# A nanobody interface on 6-carboxy-5,6,7,8-tetrahydropterin synthase

A binder at this site has to cover small strand residues that offer little besides backbone, while accommodating histidines, charges of both signs and a few hydrophobic loop residues. The target is 6-carboxy-5,6,7,8-tetrahydropterin synthase from an unclassified Candidatus Omnitrophota organism, and the binder is a nanobody. All structures and outcomes here are computed, and none rests on a binding measurement.

Target sequence: MYEISIEDEFSAAHFLKLYDGSWERRHGHNWKVSVVVRSDTLDSMEVVVDFEALKPNLKKVLSEFAHICFNDHPEFKGGRKNPSTENIAKLIHDRLKVNFKSKTARLVKVTVCETPDACASYYPNR

Starting nanobody: QVQLVESGGGLVQAGGSLRLSCAASGRLEDVIWMGWFRQAPGKEREFVAVVFVGGGGTDYAHSVKGRFTISRDNAKNTVYLQMNSLKPEDTAVYYCAVLIVYGDGSSKRYWGQGTQVTVSS

The two are predicted to dock like this:
């Protein structure tokens, strides 16, 4: 079995609804994103997936979120969901999956860090 | 409801420096970030630098890291872009921008009119 990973980053603001129903102070982060892809076999280039295909896909996905406030994004707007690091990780995964084209490789994890020492990961069950 | 006025653009030789200023006025309580974007002839507007209000720090486009520095003066509601080691490819109209996020979570981005920066070789 083989595994590859890539990283990228973007900056955006968010704020969470707290347990008492109030909102925390609006603030921004430089979000770091890591994507892990696995395959039991290699393709015709003897790679899991081409980095030159995967990196632009991630960059395009992150361009949707760069310099916004997540609370105004359709996924979170109106308080539908809290824009937690966990929900942002799942959102990024779901966007990557739309354009992820491989018969043998799978997205296995997306990790998002709001700071270098505070990260959340989403593991799709496929 | 927000006005942004840029200044400090001009003509400079490659390797030189410029400092851009952007004065913000109007309703500013809900500003989340202030920043700079640029647009070269025949290209789309691109991100240059941003500073978050109230924490979160700064961010830069890869092409300007280490050469440009964004800062702001809260007392004057002014953001600055110190541009050092300028290159001909930095030639563009530079736009100041802010993002306002309202209490209901809705947001709006405001733009200045732009200031021309020209870097000659």
């Amino acid at each position: 079995m083989y595994e590859i990973s890539i990283e990228d980053e973007f900056s955006a603001a968010h704020f969470l609804k707290l347990y008492d129903g109030s909102w925390e102070r609006r603030h921004g982060h430089n979000w770091k994103v890591s994507v892990v892809v696995r395959s039991d076999t290699l393709d015709s280039m003897e790679v899991v997936v081409d980095f030159e295909a995967l990196k632009p896909n991630l960059k395009k996905v992150l361009s949707e979120f760069a310099h916004i406030c997540f609370n105004d994004h359709p996924e979170f707007k109106g308080g539908r969901k809290n824009p937690s690091t966990e929900n942002i990780a799942k959102l990024i995964h779901d966007r990557l999956k739309v354009n992820f084209k491989s018969k043998t490789a799978r997205l296995v994890k997306v990790t998002v860090c709001e700071t270098p020492d505070a990260c959340a990961s989403y593991y799709p069950n496929r | 409801q927000v006005q942004l006025v840029e200044s400090g653009g001009g003509l400079v030789q490659a390797g030189g420096s410029l400092r851009l200023s952007c004065a913000a006025s109007g309703r500013l309580e809900d500003v989340i970030w202030m920043g700079w974007f640029r647009q070269a002839p025949g290209k789309e507007r691109e991100f240059v630098a941003v500073v978050f209000v109230g924490g979160g720090g700064t961010d830069y486009a890869h092409s300007v890291k280490g050469r440009f520095t964004i800062s702001r003066d809260n007392a004057k509601n002014t953001v600055y872009l110190q541009m050092n080691s300028l290159k001909p490819e930095d030639t563009a109209v530079y736009y100041c921008a802010v993002l306002i996020v309202y209490g209901d979570g809705s947001s709006k981005r405001y733009w200045g009119q732009g200031t021309q920066v020209t870097v000659s070789s």

Residues are numbered sequentially along each chain, without an antibody numbering scheme. At the start, the nanobody's CDR1 loop meets target Arg26 and His67, and CDR2 lies on the strands carrying Ser11, Ala12, Gly28 and Asn30. CDR3 reaches target Phe15, the loop from His67 to Cys69, and the helical Asp72. Every substitution is in the nanobody, and each variant is built on and compared with the running best, initially the starting design.

## The Asp72 contact and the strand surface

S107A removes the hydroxyl from CDR3 Ser107, which rests against target Asp72 and hydrogen-bonds to it through both side chain and backbone. Predicted affinity falls sharply, and the variant cannot be placed reliably on the target. Alanine keeps the backbone donor, so the hydroxyl's bond to the carboxylate is probably the important loss.

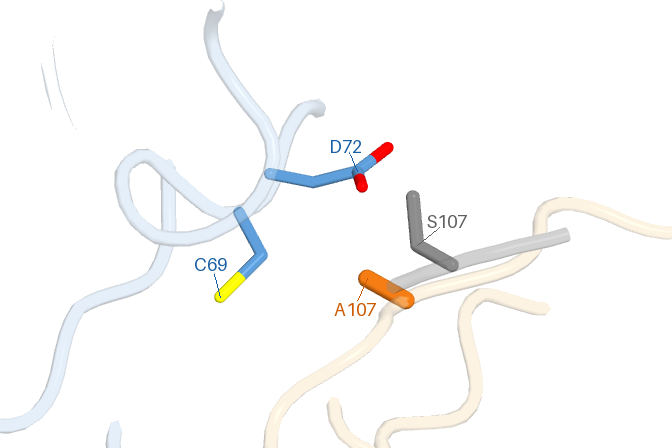
S107A is shown near target Cys69 and Asp72, with the old side chain gray, the new one orange and target residues blue. These views use one predicted model apiece and draw its polar contacts as dashes; only those that persist from model to model count as bonds in the text.

F52G strips the ring from CDR2 Phe52, which covers target Ser11, Ala12 and Gly28. This variant is much less likely to bind, by the model, and has no dependable binding geometry. Such small target residues presumably need the binder to supply the bulk that fills the space above them.

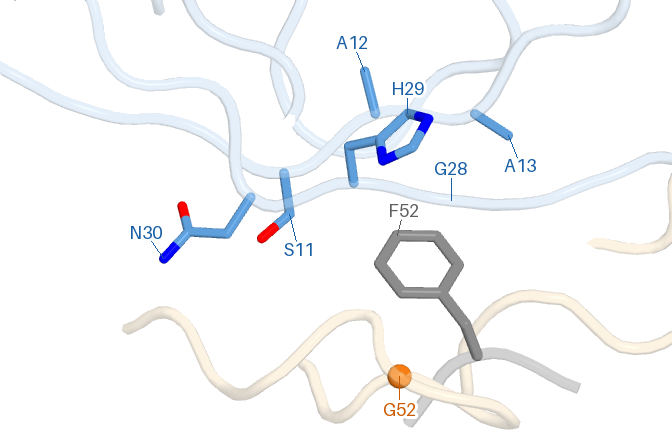
F52G is shown with target Ser11, Ala12, Gly28 and their neighbors.

F52W+G105E enlarges the same ring and adds an acid at CDR3 Gly105, which grazes target Phe15, Asn71 and Asp72. The pair is predicted to be severely damaging, leaving the binding mode uncertain. The indole may be too large, or the glutamate may be repelled by Asp72.

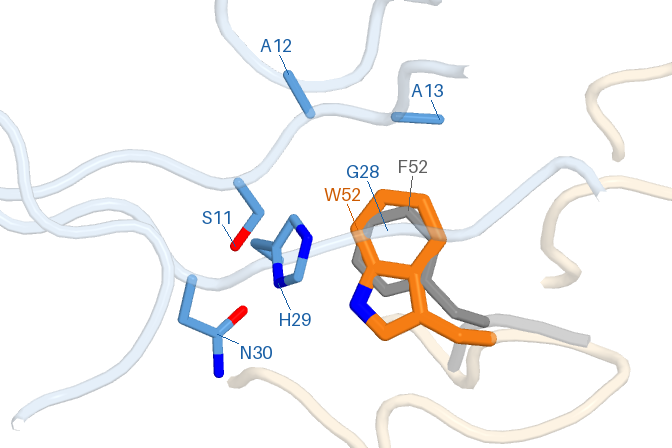
F52W is shown against target Ser11 to Ala13 and Gly28 to Asn30.

W33H+F52L combines an aliphatic residue at position 52 with a smaller ring at CDR1 Trp33, which lies against target His67 and hydrogen-bonds to its backbone. A large reduction in affinity is expected. His33 touches target Ala12 and His67 but lacks the hydrogen bond, while Leu52 leaves Ser11 and Ala12 to lie along Gly28, His29 and Asn30. Either loss could explain the result.

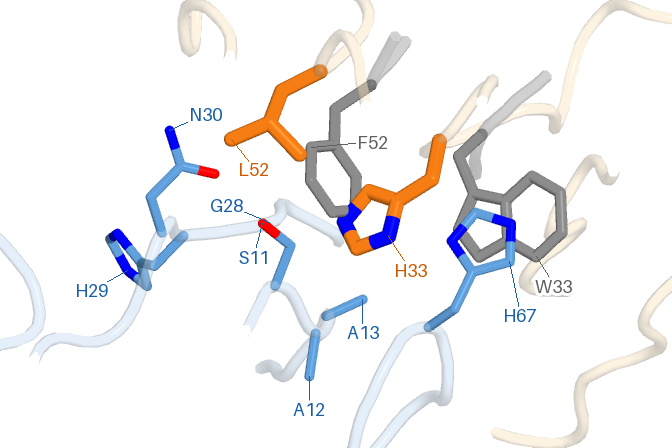
W33H and F52L are shown with target Ser11, Ala12, Gly28 to Asn30 and His67.

## Contacts around Arg26, Ile68 and Asp72

D30P+S106G replaces CDR1 Asp30, which forms a salt bridge with target Arg26, and CDR3 Ser106, which only brushes Asp72. These substitutions are expected to hurt badly, and no trustworthy complex emerges. Removal of the salt bridge is a plausible cause, although proline and glycine could also alter their loops.

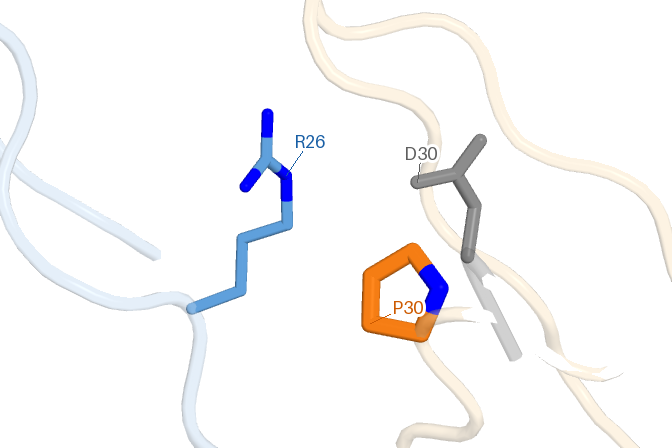
D30P is shown beside target Arg26.

F52L+S107D changes both the ring over the target strands and the serine bonded to target Asp72. Predicted affinity drops steeply, with no well-defined placement. Aspartate would bring one carboxylate up to another, perhaps compounding the loss of the aromatic ring.

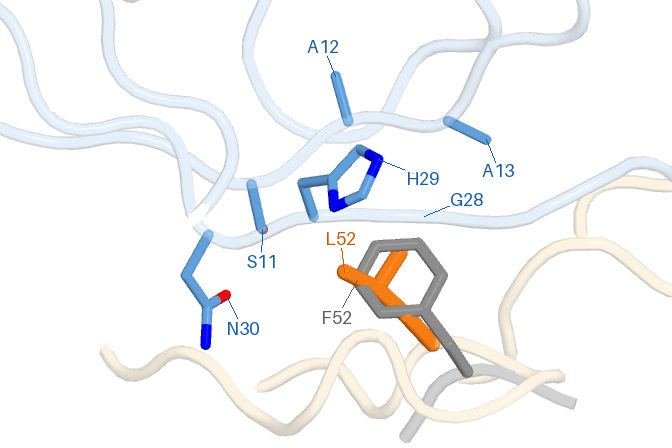
F52L is shown with target Ser11, Ala12, Gly28 and adjacent strand residues.

Y102L+S107A pairs alanine at the Asp72 contact with a replacement for CDR3 Tyr102, which has only marginal contact with target Arg26. By the model, the variant is far less likely to bind, and its position is unresolved. S107A alone has a similar effect, so little can be learned about Leu102.

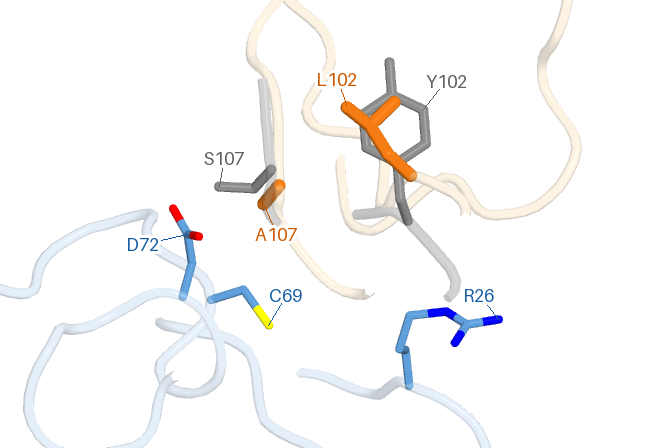
Y102L and S107A are shown with target Arg26, Cys69 and Asp72.

G55T+S106D alters two peripheral residues, CDR2 Gly55 at the edge of target Gly28 and Ser106 at the edge of Asp72. The combination is expected to reduce affinity greatly. Thr55 still makes little contact, while Asp106 forms a salt bridge with target Lys77 but sits close to Asp72. Repulsion may outweigh the new bridge, or threonine may strain the CDR2 backbone.

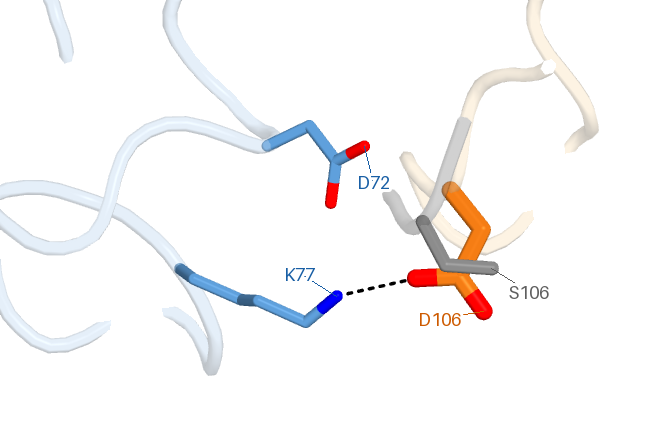
S106D is shown with target Asp72 and Lys77.

W33H+V101Y replaces the tryptophan at target His67 together with CDR3 Val101, which contacts target Phe15, Arg26 and Cys69 and bonds to Arg26 through its backbone. The prediction is strongly damaging, and the variant settles into no convincing orientation. Tyrosine may crowd this space, but W33H could be responsible on its own.

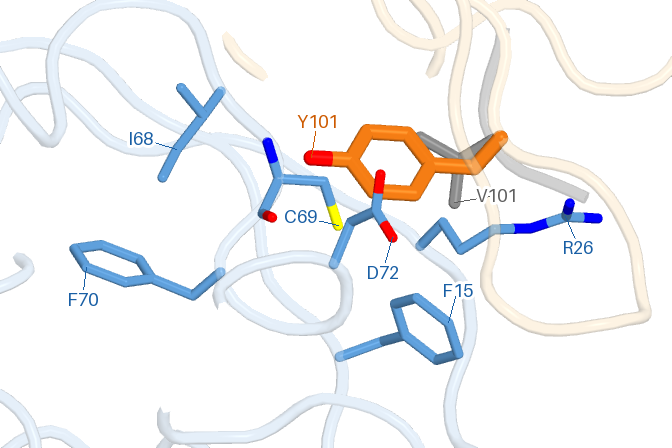
V101Y, laid onto the earlier design's pose, is shown with target Phe15, Arg26, Ile68 to Phe70 and Asp72.

L99K+V101P changes that valine and CDR3 Leu99, which leans on target Ile68. Predicted affinity falls a long way, and the complex becomes too uncertain to read. Lysine would put a charge on a hydrophobic contact, and proline could distort the loop.

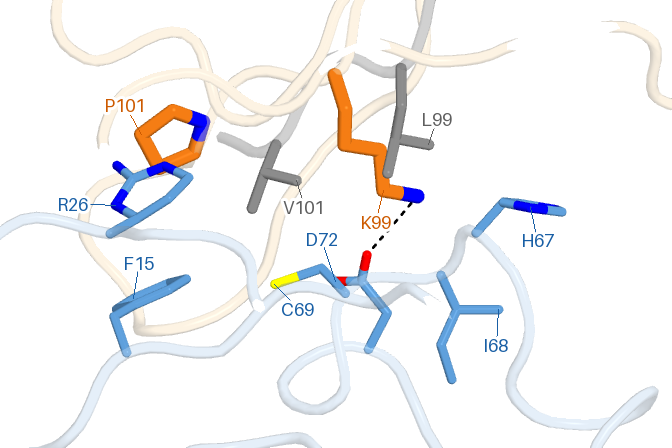
L99K and V101P are shown with target Phe15, Arg26, His67 to Cys69 and Asp72.

S107T adds a methyl group to the serine that hydrogen-bonds to target Asp72. This is expected to enhance affinity, and the variant becomes the running best. Thr107 keeps the serine's interactions. Elsewhere, nanobody Val31 gains a backbone hydrogen bond to target Arg26, and nanobody Gly55 bonds backbone to backbone with Gly28, while Val101 loses its Arg26 bond and Cys69 contact. The retained hydroxyl probably explains why threonine fits, but the local contacts do not explain the gain.

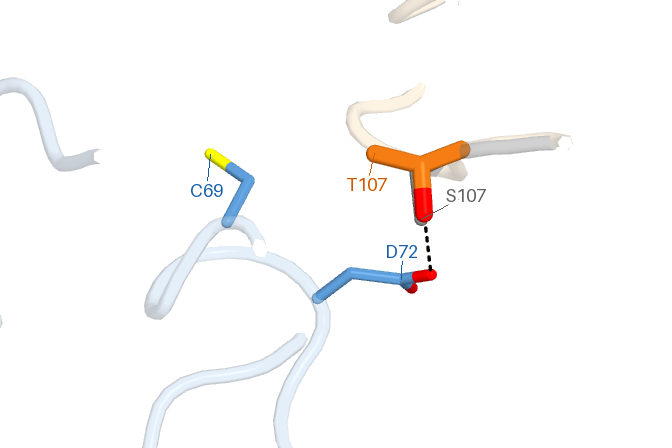
S107T is shown beside target Cys69 and Asp72.

## CDR2 and the hydrophobic side of CDR3

D59P+L99I replaces CDR2 Asp59, which touches and hydrogen-bonds to target Ser11, and the leucine on Ile68. The variant is less likely to bind than the Thr107 design, by the model. The nanobody shifts, bringing Pro59 to target Asn30 and Ile99 to His67. Trp33 gains contact with target Ser11 to Ala13 but loses its His67 hydrogen bond, Val31 loses its bond to Arg26, and Phe52 leaves Ala12. The new packing apparently does not repay these losses.

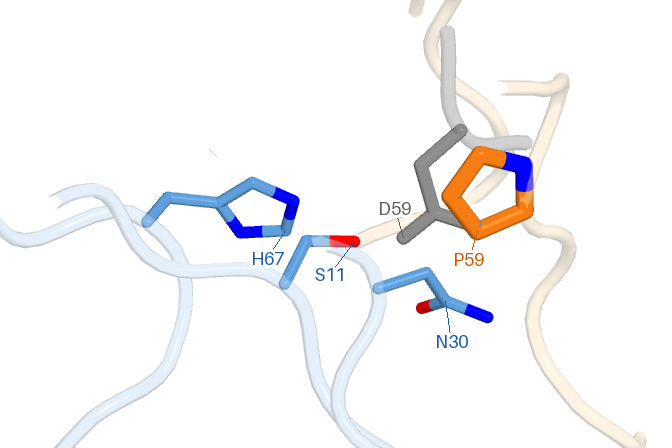
D59P is shown with target Ser11, Asn30 and His67.

G54D+V101L adds an acid at CDR2 Gly54, which skims target Arg25, Arg26 and His27, and lengthens Val101, now resting only on Phe15. Predicted affinity rises, and both substitutions join Thr107 in the running best. Asp54 forms a salt bridge with Arg25, lies against His27 and bonds backbone to backbone with Gly28, while Leu101 reaches both Phe15 and Arg26. Nanobody Gly56 gains backbone bonds to target Gly28 and Asn30 as Gly55 loses its own. Charge pairing and a longer hydrophobic reach may each contribute.

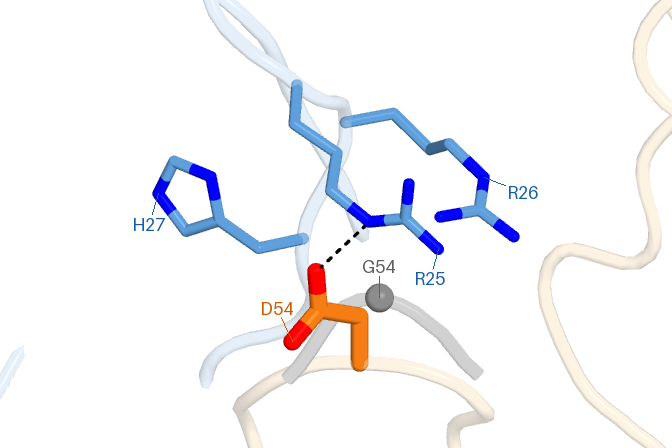
G54D is shown with target Arg25, Arg26 and His27.

L99W puts a large aromatic in place of the leucine on target Ile68. It is predicted to be highly damaging, and no credible arrangement of the complex remains. The space beside this loop is probably too tight for an indole.

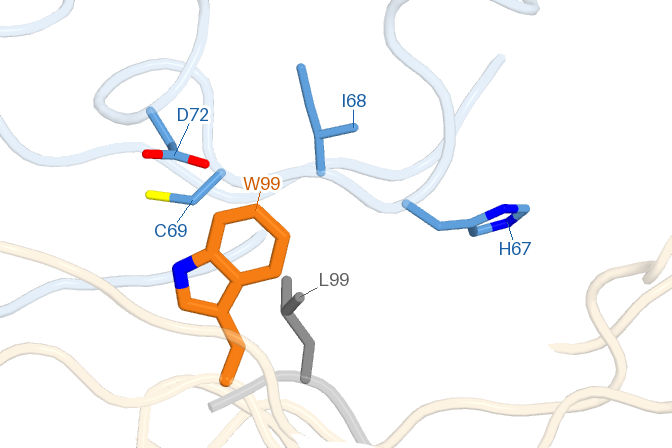
L99W is shown with target His67, Ile68, Cys69 and Asp72.

F52Y+G57I adds a hydroxyl to the ring over target Ser11, Ala12 and Gly28, and a side chain at CDR2 Gly57, which has no persistent target contact. The pair is expected to help and is carried into the running best. Tyr52 hydrogen-bonds to the Ser11 side chain and the backbone of Ser11 and Ala12, and its packing extends to Ala13. Ile57 covers Gly28, and Asp59 gains a bond to target His67, although the backbone bonds of Asp54 and Gly56 disappear. Fuller coverage of the strands is a likely reason.

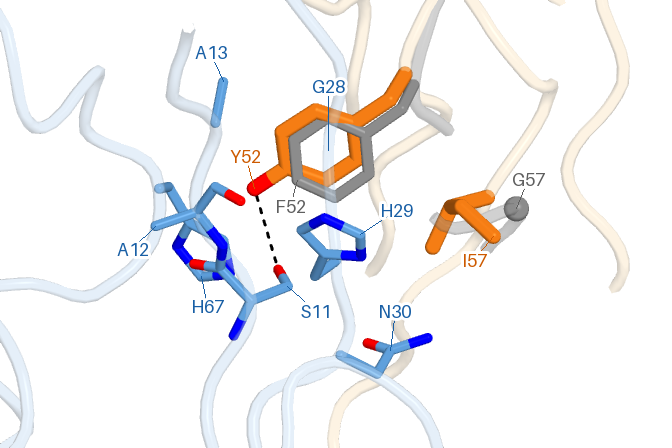
F52Y and G57I are shown with target Ser11 to Ala13, Gly28 to Asn30 and His67.

Y52F+I57V removes that hydrogen-bonding hydroxyl and shortens the isoleucine on target Gly28. Predicted affinity is essentially unchanged, so the running best keeps Tyr52 and Ile57. Phe52 covers the same residues and Val57 touches Gly28 and His29, while Asp59 loses its His67 bond. The tyrosine's hydrogen bonds therefore seem dispensable here, which suggests that packing matters more.

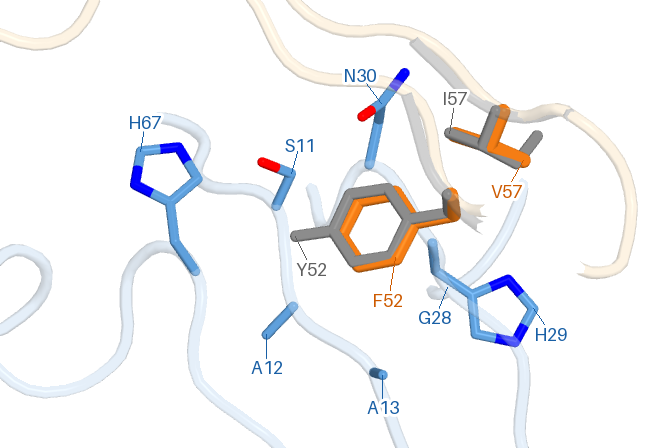
Y52F and I57V are shown with target Ser11 to Ala13, Gly28 to Asn30 and His67.

## CDR1 and the Asp72 contact

I32R+T107N replaces CDR1 Ile32, now against target Cys69, and the threonine bonded to Asp72. A major loss of affinity is expected, and the variant has no reliable fit to the target. Arginine would bring positive charge near target Arg25 and Arg26, and asparagine may not reproduce the hydroxyl's geometry.

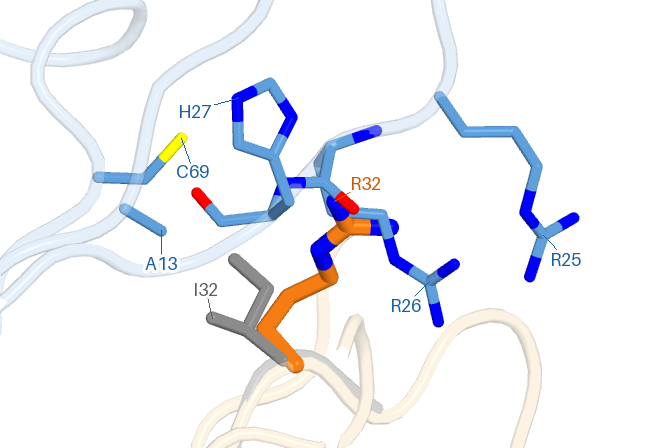
I32R, laid onto the earlier design's pose, is shown with target Ala13, Arg25 to His27 and Cys69.

V31I+T107S enlarges CDR1 Val31, whose backbone bonds to target Arg26, and restores serine at the Asp72 contact. The pair is predicted to be tolerated, with no clear gain, and the running best stands. Both positions keep their interactions, probably because the backbone and hydroxyl responsible are preserved. Threonine's earlier advantage may depend on context, or Ile31 may offset its loss.

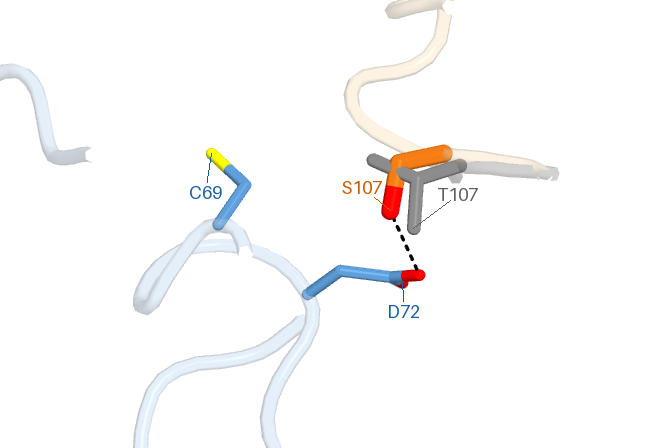
T107S is shown beside target Cys69 and Asp72.

## The resulting design

The best design overall carries F52Y+G54D+G57I+V101L+S107T. Its predicted affinity is far above that of the starting nanobody, and its interface is modelled with confidence.

Final sequence: QVQLVESGGGLVQAGGSLRLSCAASGRLEDVIWMGWFRQAPGKEREFVAVVYVDGGITDYAHSVKGRFTISRDNAKNTVYLQMNSLKPEDTAVYYCAVLILYGDGSTKRYWGQGTQVTVSS

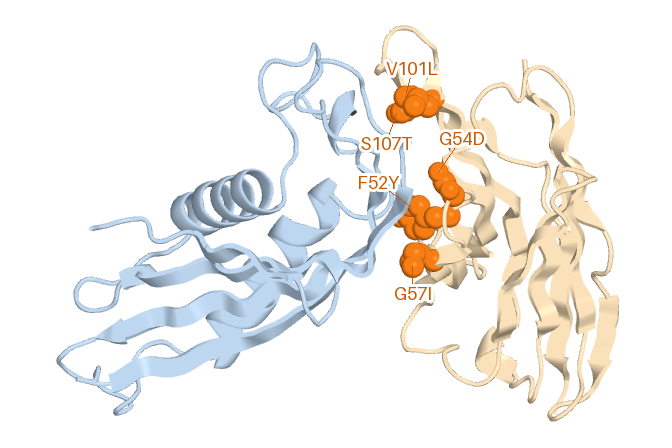
The whole final complex is shown with the target pale blue, the binder pale orange and the side chains that differ from the start as orange spheres.

## What the target wants from a binder

Single substitutions give the clearest guidance. The predictions favor a small hydroxyl residue, threonine or serine, at nanobody position 107 against target Asp72. They favor a ring at position 52 over the strands, where tyrosine and phenylalanine both serve, and leucine over tryptophan at position 99 against Ile68.

Paired substitutions suggest an acid at position 54 for target Arg25, isoleucine or valine at 57 over Gly28, and leucine at 101 against Phe15 and Arg26. They also support keeping nanobody Asp30 for Arg26, Ile32 for Cys69, Trp33 for His67 and Asp59 for Ser11. Nanobody Phe47 and Arg109 at His67, Thr58 at Asn30 and Lys65 at Glu9 complete the interface but are untested.

The predictions disfavor alanine at 107, glycine at 52 and tryptophan at 99. With less certainty, because these occur only in pairs, they disfavor extra acids near target Asp72, positive charge at 32 or 99, leucine or tryptophan at 52, tyrosine at 101, asparagine at 107, and proline at 30, 59 or 101.